An exposed β-strand edge asks a binder to satisfy backbone hydrogen bonds while also fitting the side chains on either face of the strand. At this site on an AMP-binding protein from Ruminococcus, the strand is largely hydrophobic and is flanked by helices and loops that mix nonpolar and charged residues. The binder is a miniprotein of 66 residues. All structures and effects on binding described here are plausible estimates from structure prediction, and none has been measured.

The target sequence is MTRHLEYPDCSLYGQIAKTAKAYPDGCALSYYGRRITYRKLMEMIDRCGEALSSLHIQKGDSVAVILPNMPQTVIVFYALNKLGAVANMIHPLSARGEIEYYLQLSGSKVILALDGIAEKLEGLSADTIIIVFPDSFMPLPLRIAYRIR

The starting design is MIRLRKKDGVATGEDDDGNPLPAFDVESEGNDFYLFEYRRENGIRIFVLWIPDPDDVVEVRFVVPR

At the outset, the binder's fourth strand pairs with the target through backbone hydrogen bonds from R45, F47 and L49 to target D127, I129 and I131. Binder F33 and L35 rest against the helix bearing target R47, A51 and L55. Each trial modifies the reference, which is the best design up to that point.

What is modeled in the first trial is D25S, R45Q and R66T, and together they appear to impair binding severely. Binder D25 and R66 are loop residues with little target contact, while R45 pairs with target D127 and I129. The variant has no reliable docked arrangement. Glutamine could make the same backbone bonds as arginine, so the old contacts do not explain the loss.

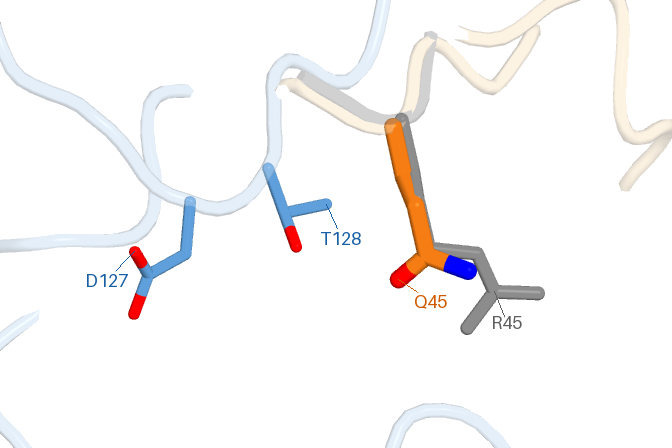
The R45Q change is shown near target D127 and T128, with the old side chain in gray, the new one in orange and target residues in blue. In every panel, a dashed line is a polar contact in that particular model; some don't hold up in repeat predictions, and the text doesn't count them.

For binding to the target, R45L with V48M is predicted to be very harmful. Both changes lie in the binder's pairing strand, where V48 touches target F133, and again the complex cannot be placed with confidence. The loss of R45 is common to both trials so far, but its effect is isolated in neither.

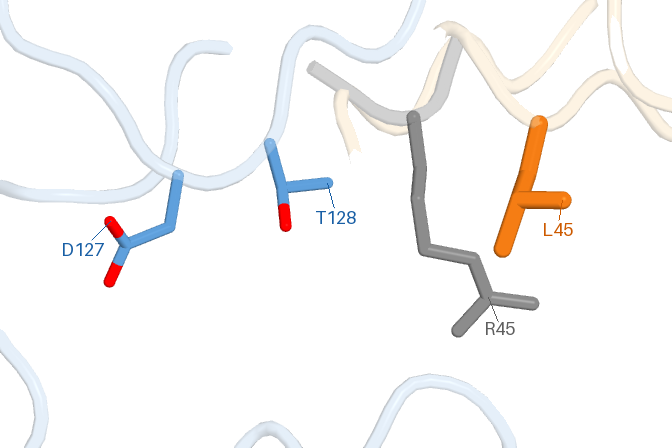
The R45L change is shown with target D127 and T128.

In the third trial, F33V is computed to be an affinity-enhancing change. In this binder loop, phenylalanine lies against target R47, C48 and A51, whereas valine meets M44, R47 and C48. Binder I51 also gains contact with target Q72 and I75, although binder L49 leaves target I130. The smaller side chain probably lets the binder settle more closely against the helices. This variant becomes the reference.

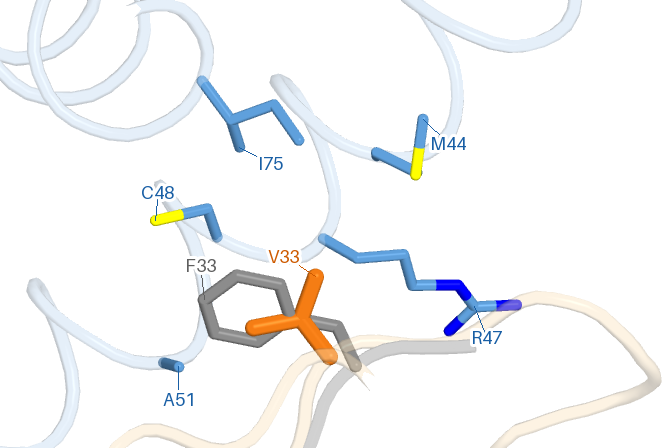
The F33V change is shown with target M44, R47, C48, A51 and I75.

Modeled next is P52V, which appears to leave binding essentially unaffected. Proline and valine both merely graze target S136 from a binder loop. Binder D32 gains contact with target M44, and binder D53 loses its salt bridge to target R143. The proline ring seems dispensable here, but the change offers no advantage and is not kept.

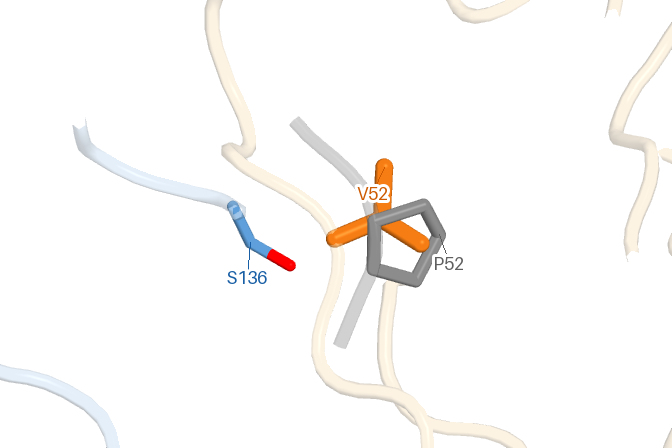
The P52V change is shown with target S136.

The pairing of D25F with F47Y is predicted to be harmful. In a binder loop, F25 rests on target R47, E50 and A51, a helix that aspartate only skims. In the binder's strand, Y47 keeps the backbone bonds and the contacts with target L55 and T128, but loses I130. A hydroxyl may be poorly accommodated in these largely nonpolar surroundings. The reference stands.

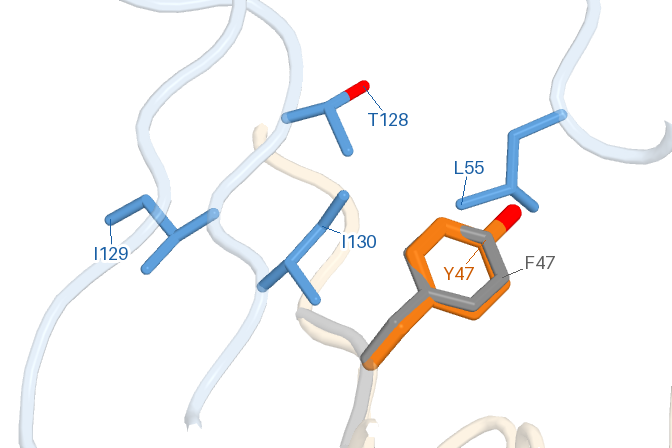
The F47Y change is shown with target L55, T128, I129 and I130.

The variant combining D25F, G30A and V58S has higher predicted affinity. Binder F25 covers target E50 and A51, plausibly replacing an acid near a glutamate with a useful nonpolar surface. In other loop positions, binder A30 brushes target E43 and R47, and S58 gives up valine's faint contact with target R147. Binder D32 and V64 also gain contacts, with target M44 and R47 and with F133, respectively. Credit cannot be divided among the changes, but the result points to F47Y as the likelier liability in the preceding trial. All three enter the reference.

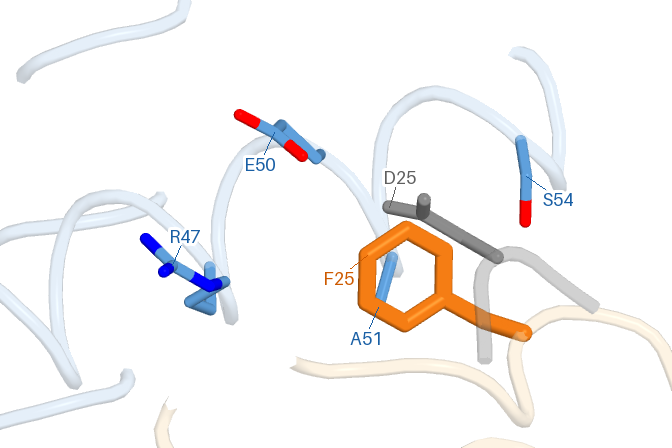
The D25F change is shown with target R47, E50, A51 and S54.

The seventh trial models L4N alone, and it appears to weaken binding greatly. Leucine, in the binder's first strand, only grazes target F133, and asparagine makes no lasting contact. So small a direct loss hardly explains the outcome. Binder I2 also leaves target F133, and binder F25 leaves target E50 and A51, suggesting that the leucine supports the fold that positions them. L4 is retained.

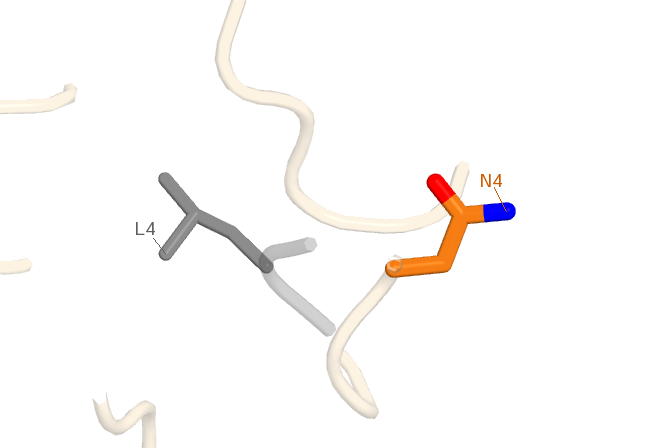
The L4N change is shown with the old binder laid onto the new pose, and no target residue is near enough to be drawn.

For binding, A30D with F62M is computed to be detrimental. Binder D30 loses alanine's light contact with target E43 and R47. In the binder's fifth strand, M62 retains target F133 but not D135, perhaps because a flexible chain covers this surface less well than a ring. Binder E27 also comes close to the like charge of target E50. Neither change is kept.

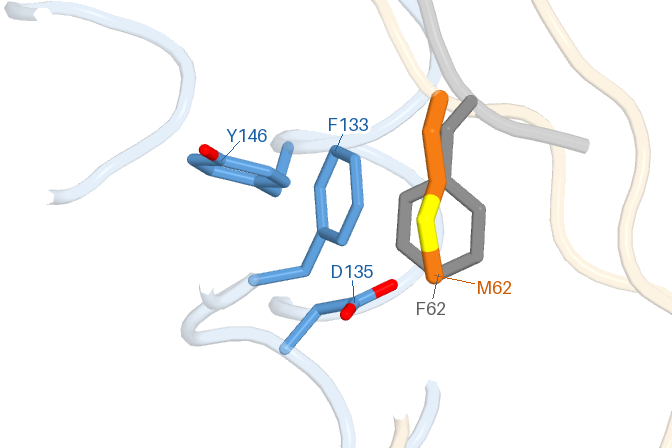
The F62M change is shown with target F133, D135 and Y146.

Together, F24L and V63R are predicted to enhance affinity. From its loop, binder L24 reaches target S54 as well as the L55 that phenylalanine touches. Binder R63 remains peripheral, lightly meeting target D115, F133 and R149. Elsewhere, binder D32 forms a salt bridge with target R47, and binder D56 settles against target R143. The gain may reflect better seating of the whole binder, and both changes pass into the reference.

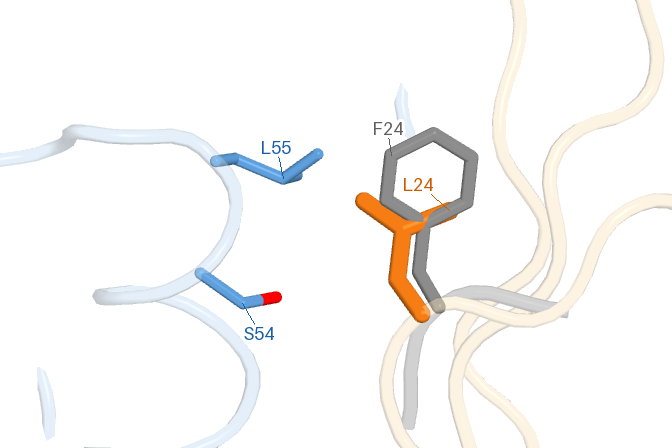
The F24L change is shown with target S54 and L55.

When F25M and D56A are modeled, binding appears to be impaired. Binder M25 preserves phenylalanine's contacts with target R47, E50 and A51. Alanine, however, cannot form the salt bridges that binder D56 makes from its loop to target R143 and R147, and the bridge from binder D32 to target R47 also disappears. Lost charge pairing is the more evident explanation, and the reference is unchanged.

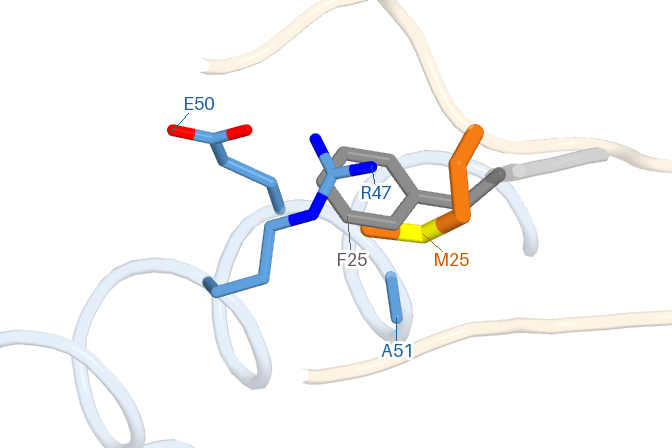
The F25M change is shown with target R47, E50 and A51.

The combination of I44R, V48L and P52V is expected to be unfavorable for binding. Locally, each change adds something: binder R44 stays on target I129 and hydrogen-bonds to the backbone of target L121, binder L48 reaches target I131 as well as F133, and binder V52 lies more firmly on target S136. Yet binder I46 leaves target I131, binder D53 loses its salt bridge to target R143, and binder D56 draws back from that arginine. The additions may come at the expense of the existing fit, and none is kept.

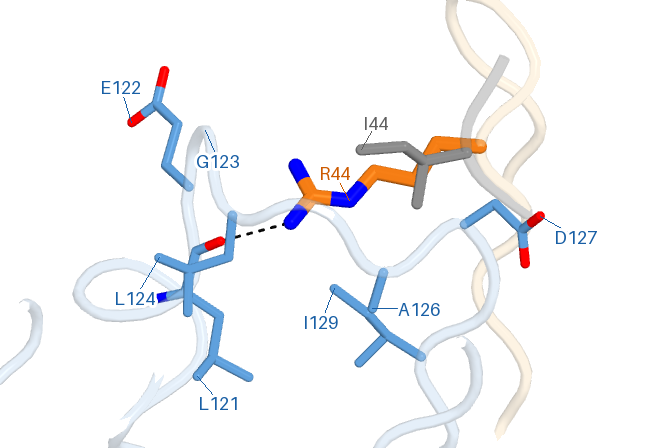
The I44R change is shown with target L121, E122, G123, L124, A126, D127 and I129.

The variant with V33Y, V48Q and F62H shows a large drop in predicted affinity. Binder Y33 adds a hydrogen bond to the backbone of target M44, and Q48 still touches target F133, but H62 loses phenylalanine's contacts with target F133, D135 and Y146. The binder shifts, and its F25 comes off the target helix. Renewed bulk at binder position 33 and greater polarity beside target F133 could both contribute. The variant is set aside.

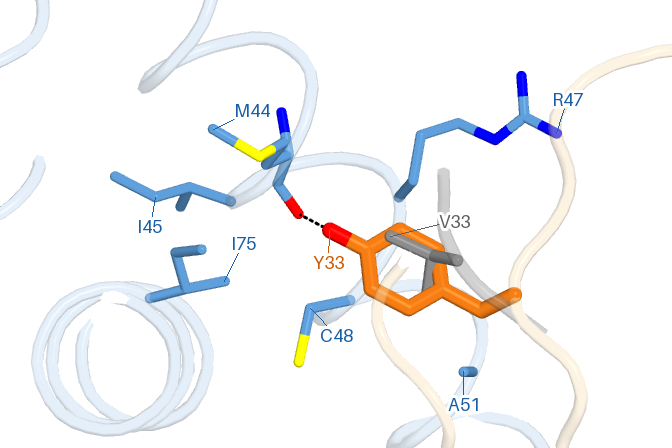
The V33Y change is shown with target M44, I45, R47, C48, A51 and I75.

What is modeled in the thirteenth trial is D32S with R45P, and it appears to weaken binding. Binder S32 keeps contact with target M44 but cannot form a salt bridge to target R47. Binder P45 retains the backbone bond to target I129 and loses that to D127, as expected of a residue with no amide hydrogen. The complex still forms, so arginine is not essential for docking in this background. The reference stands.

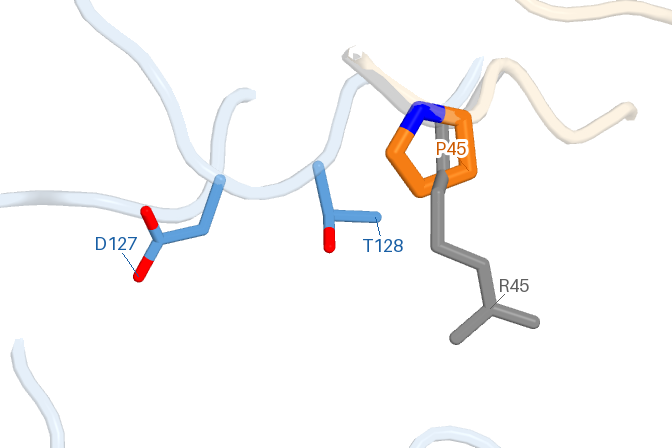
The R45P change is shown with target D127 and T128.

For binding, L35I, L49F and F62W together are predicted to be strongly harmful. Binder I35 keeps leucine's contacts with target A51 and L55. Binder F49 extends beyond target V132 to C48, V76 and I130, while binder W62 stays on target F133 but trades D135 and Y146 for D115 and I131. Binder S28 loses its hydrogen bond to target R47, and binder D32 approaches the like charge of target E43. The larger rings may push the interface out of alignment, and the changes are discarded.

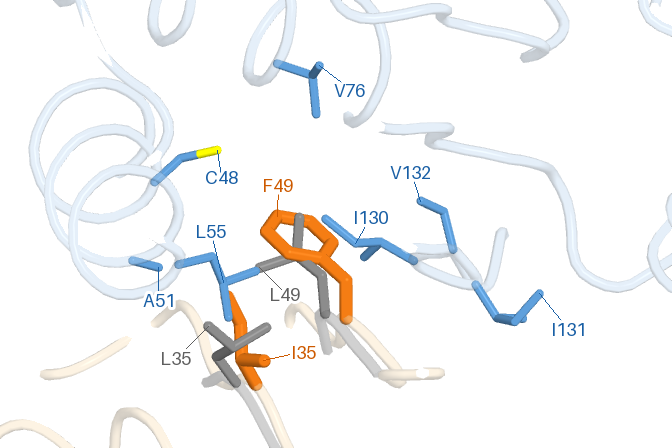
The L49F and L35I changes are shown with target C48, A51, L55, V76, I130, I131 and V132.

The D32S, F47Y and V48L variant is computed to have reduced affinity. Binder S32 again forfeits the salt bridge to target R47, and binder S28 loses its hydrogen bond to that residue. Binder L48 adds contact with target I131. This time binder Y47 keeps all of phenylalanine's contacts, including target I130, so any cost of the hydroxyl is not visible in them. The reference is retained.

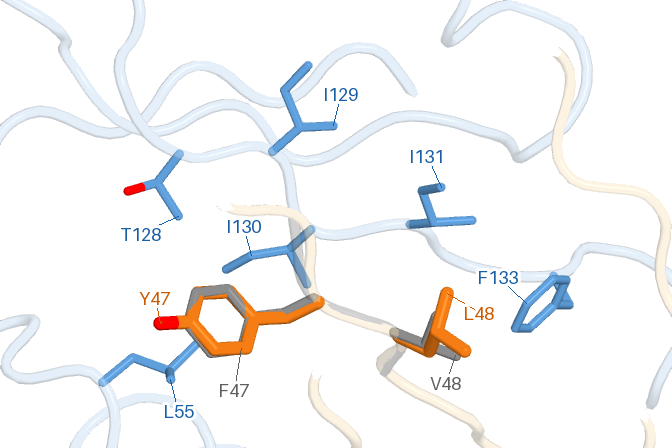
The F47Y and V48L changes are shown with target L55, T128, I129, I130, I131 and F133.

Modeling L4F, L49V and I51E suggests severely impaired binding. In the reference, binder L4 skims target F133, L49 touches target V132, and I51 sits among target Q72, I75 and F137 while its backbone bonds to target S136. No dependable complex emerges for the variant. Placing a carboxylate in the largely nonpolar site of binder I51 is a plausible cause, though the other changes may share the blame. None is adopted.

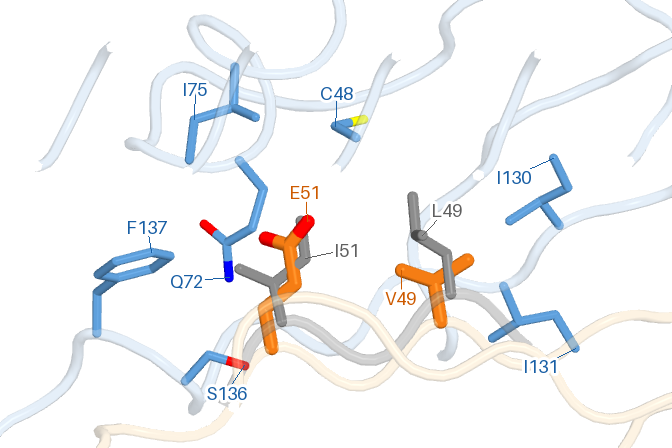
The L49V and I51E changes are shown with target C48, Q72, I75, I130, I131, S136 and F137.

The set of F47M, V48Y and I51H is predicted to be highly detrimental. Binder M47 loses phenylalanine's contacts with target L55, T128 and I130, along with its backbone bonds to the target strand. Binder Y48 only brushes target I131 and F133, and binder H51 makes no stable contact. The central pairing largely comes apart, which suggests that it depends on well-fitted side chains. The reference is again retained.

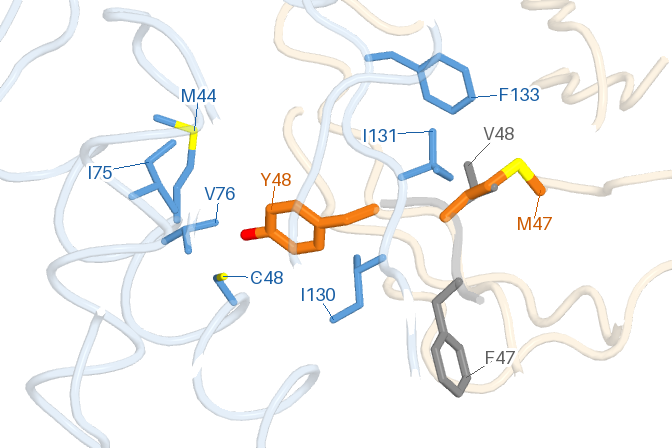
The F47M and V48Y changes are shown with target M44, C48, I75, V76, I130, I131 and F133, with the old binder laid onto the new pose.

The best design overall is that of the ninth trial, carrying F24L, D25F, G30A, F33V, V58S and V63R. Its interface is modeled with confidence, and its predicted binding is far better than that of the starting design.

The final sequence is MIRLRKKDGVATGEDDDGNPLPALFVESEANDVYLFEYRRENGIRIFVLWIPDPDDVSEVRFRVPR

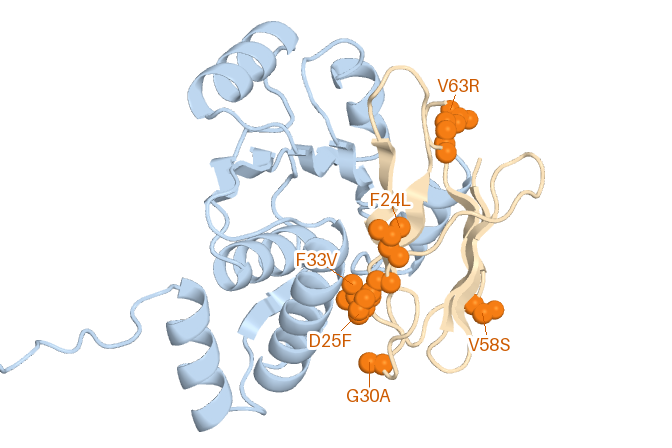
The final complex is shown with the target in pale blue, the binder in pale orange and the side chains that differ from the start as orange spheres.

For this target, the predictions favor a binder strand that pairs with target D127, I129 and I131 and presents closely fitting nonpolar side chains. These are binder F47 against target L55 and I130, V48 against F133, and L49 against V132, with I51 just beyond the strand beside target I75 and F137. Along the target helix, they favor a compact valine at binder position 33 and nonpolar residues at 24, 25 and 35. Phenylalanine at binder position 62 suits target F133 and Y146. Acids at binder positions 32 and 56 complement the target's arginines, the former at R47 and the latter at R143 and R147.

The predictions argue against replacing binder L4 with a polar residue, despite its slight direct contact. They also disfavor removing those acids, replacing R45, enlarging binder residues 33, 48, 49 or 62, and adding polarity at 47 or 51, although most of this evidence comes from combined changes. An added contact appears to help only when the strand pairing and the surrounding fit are preserved.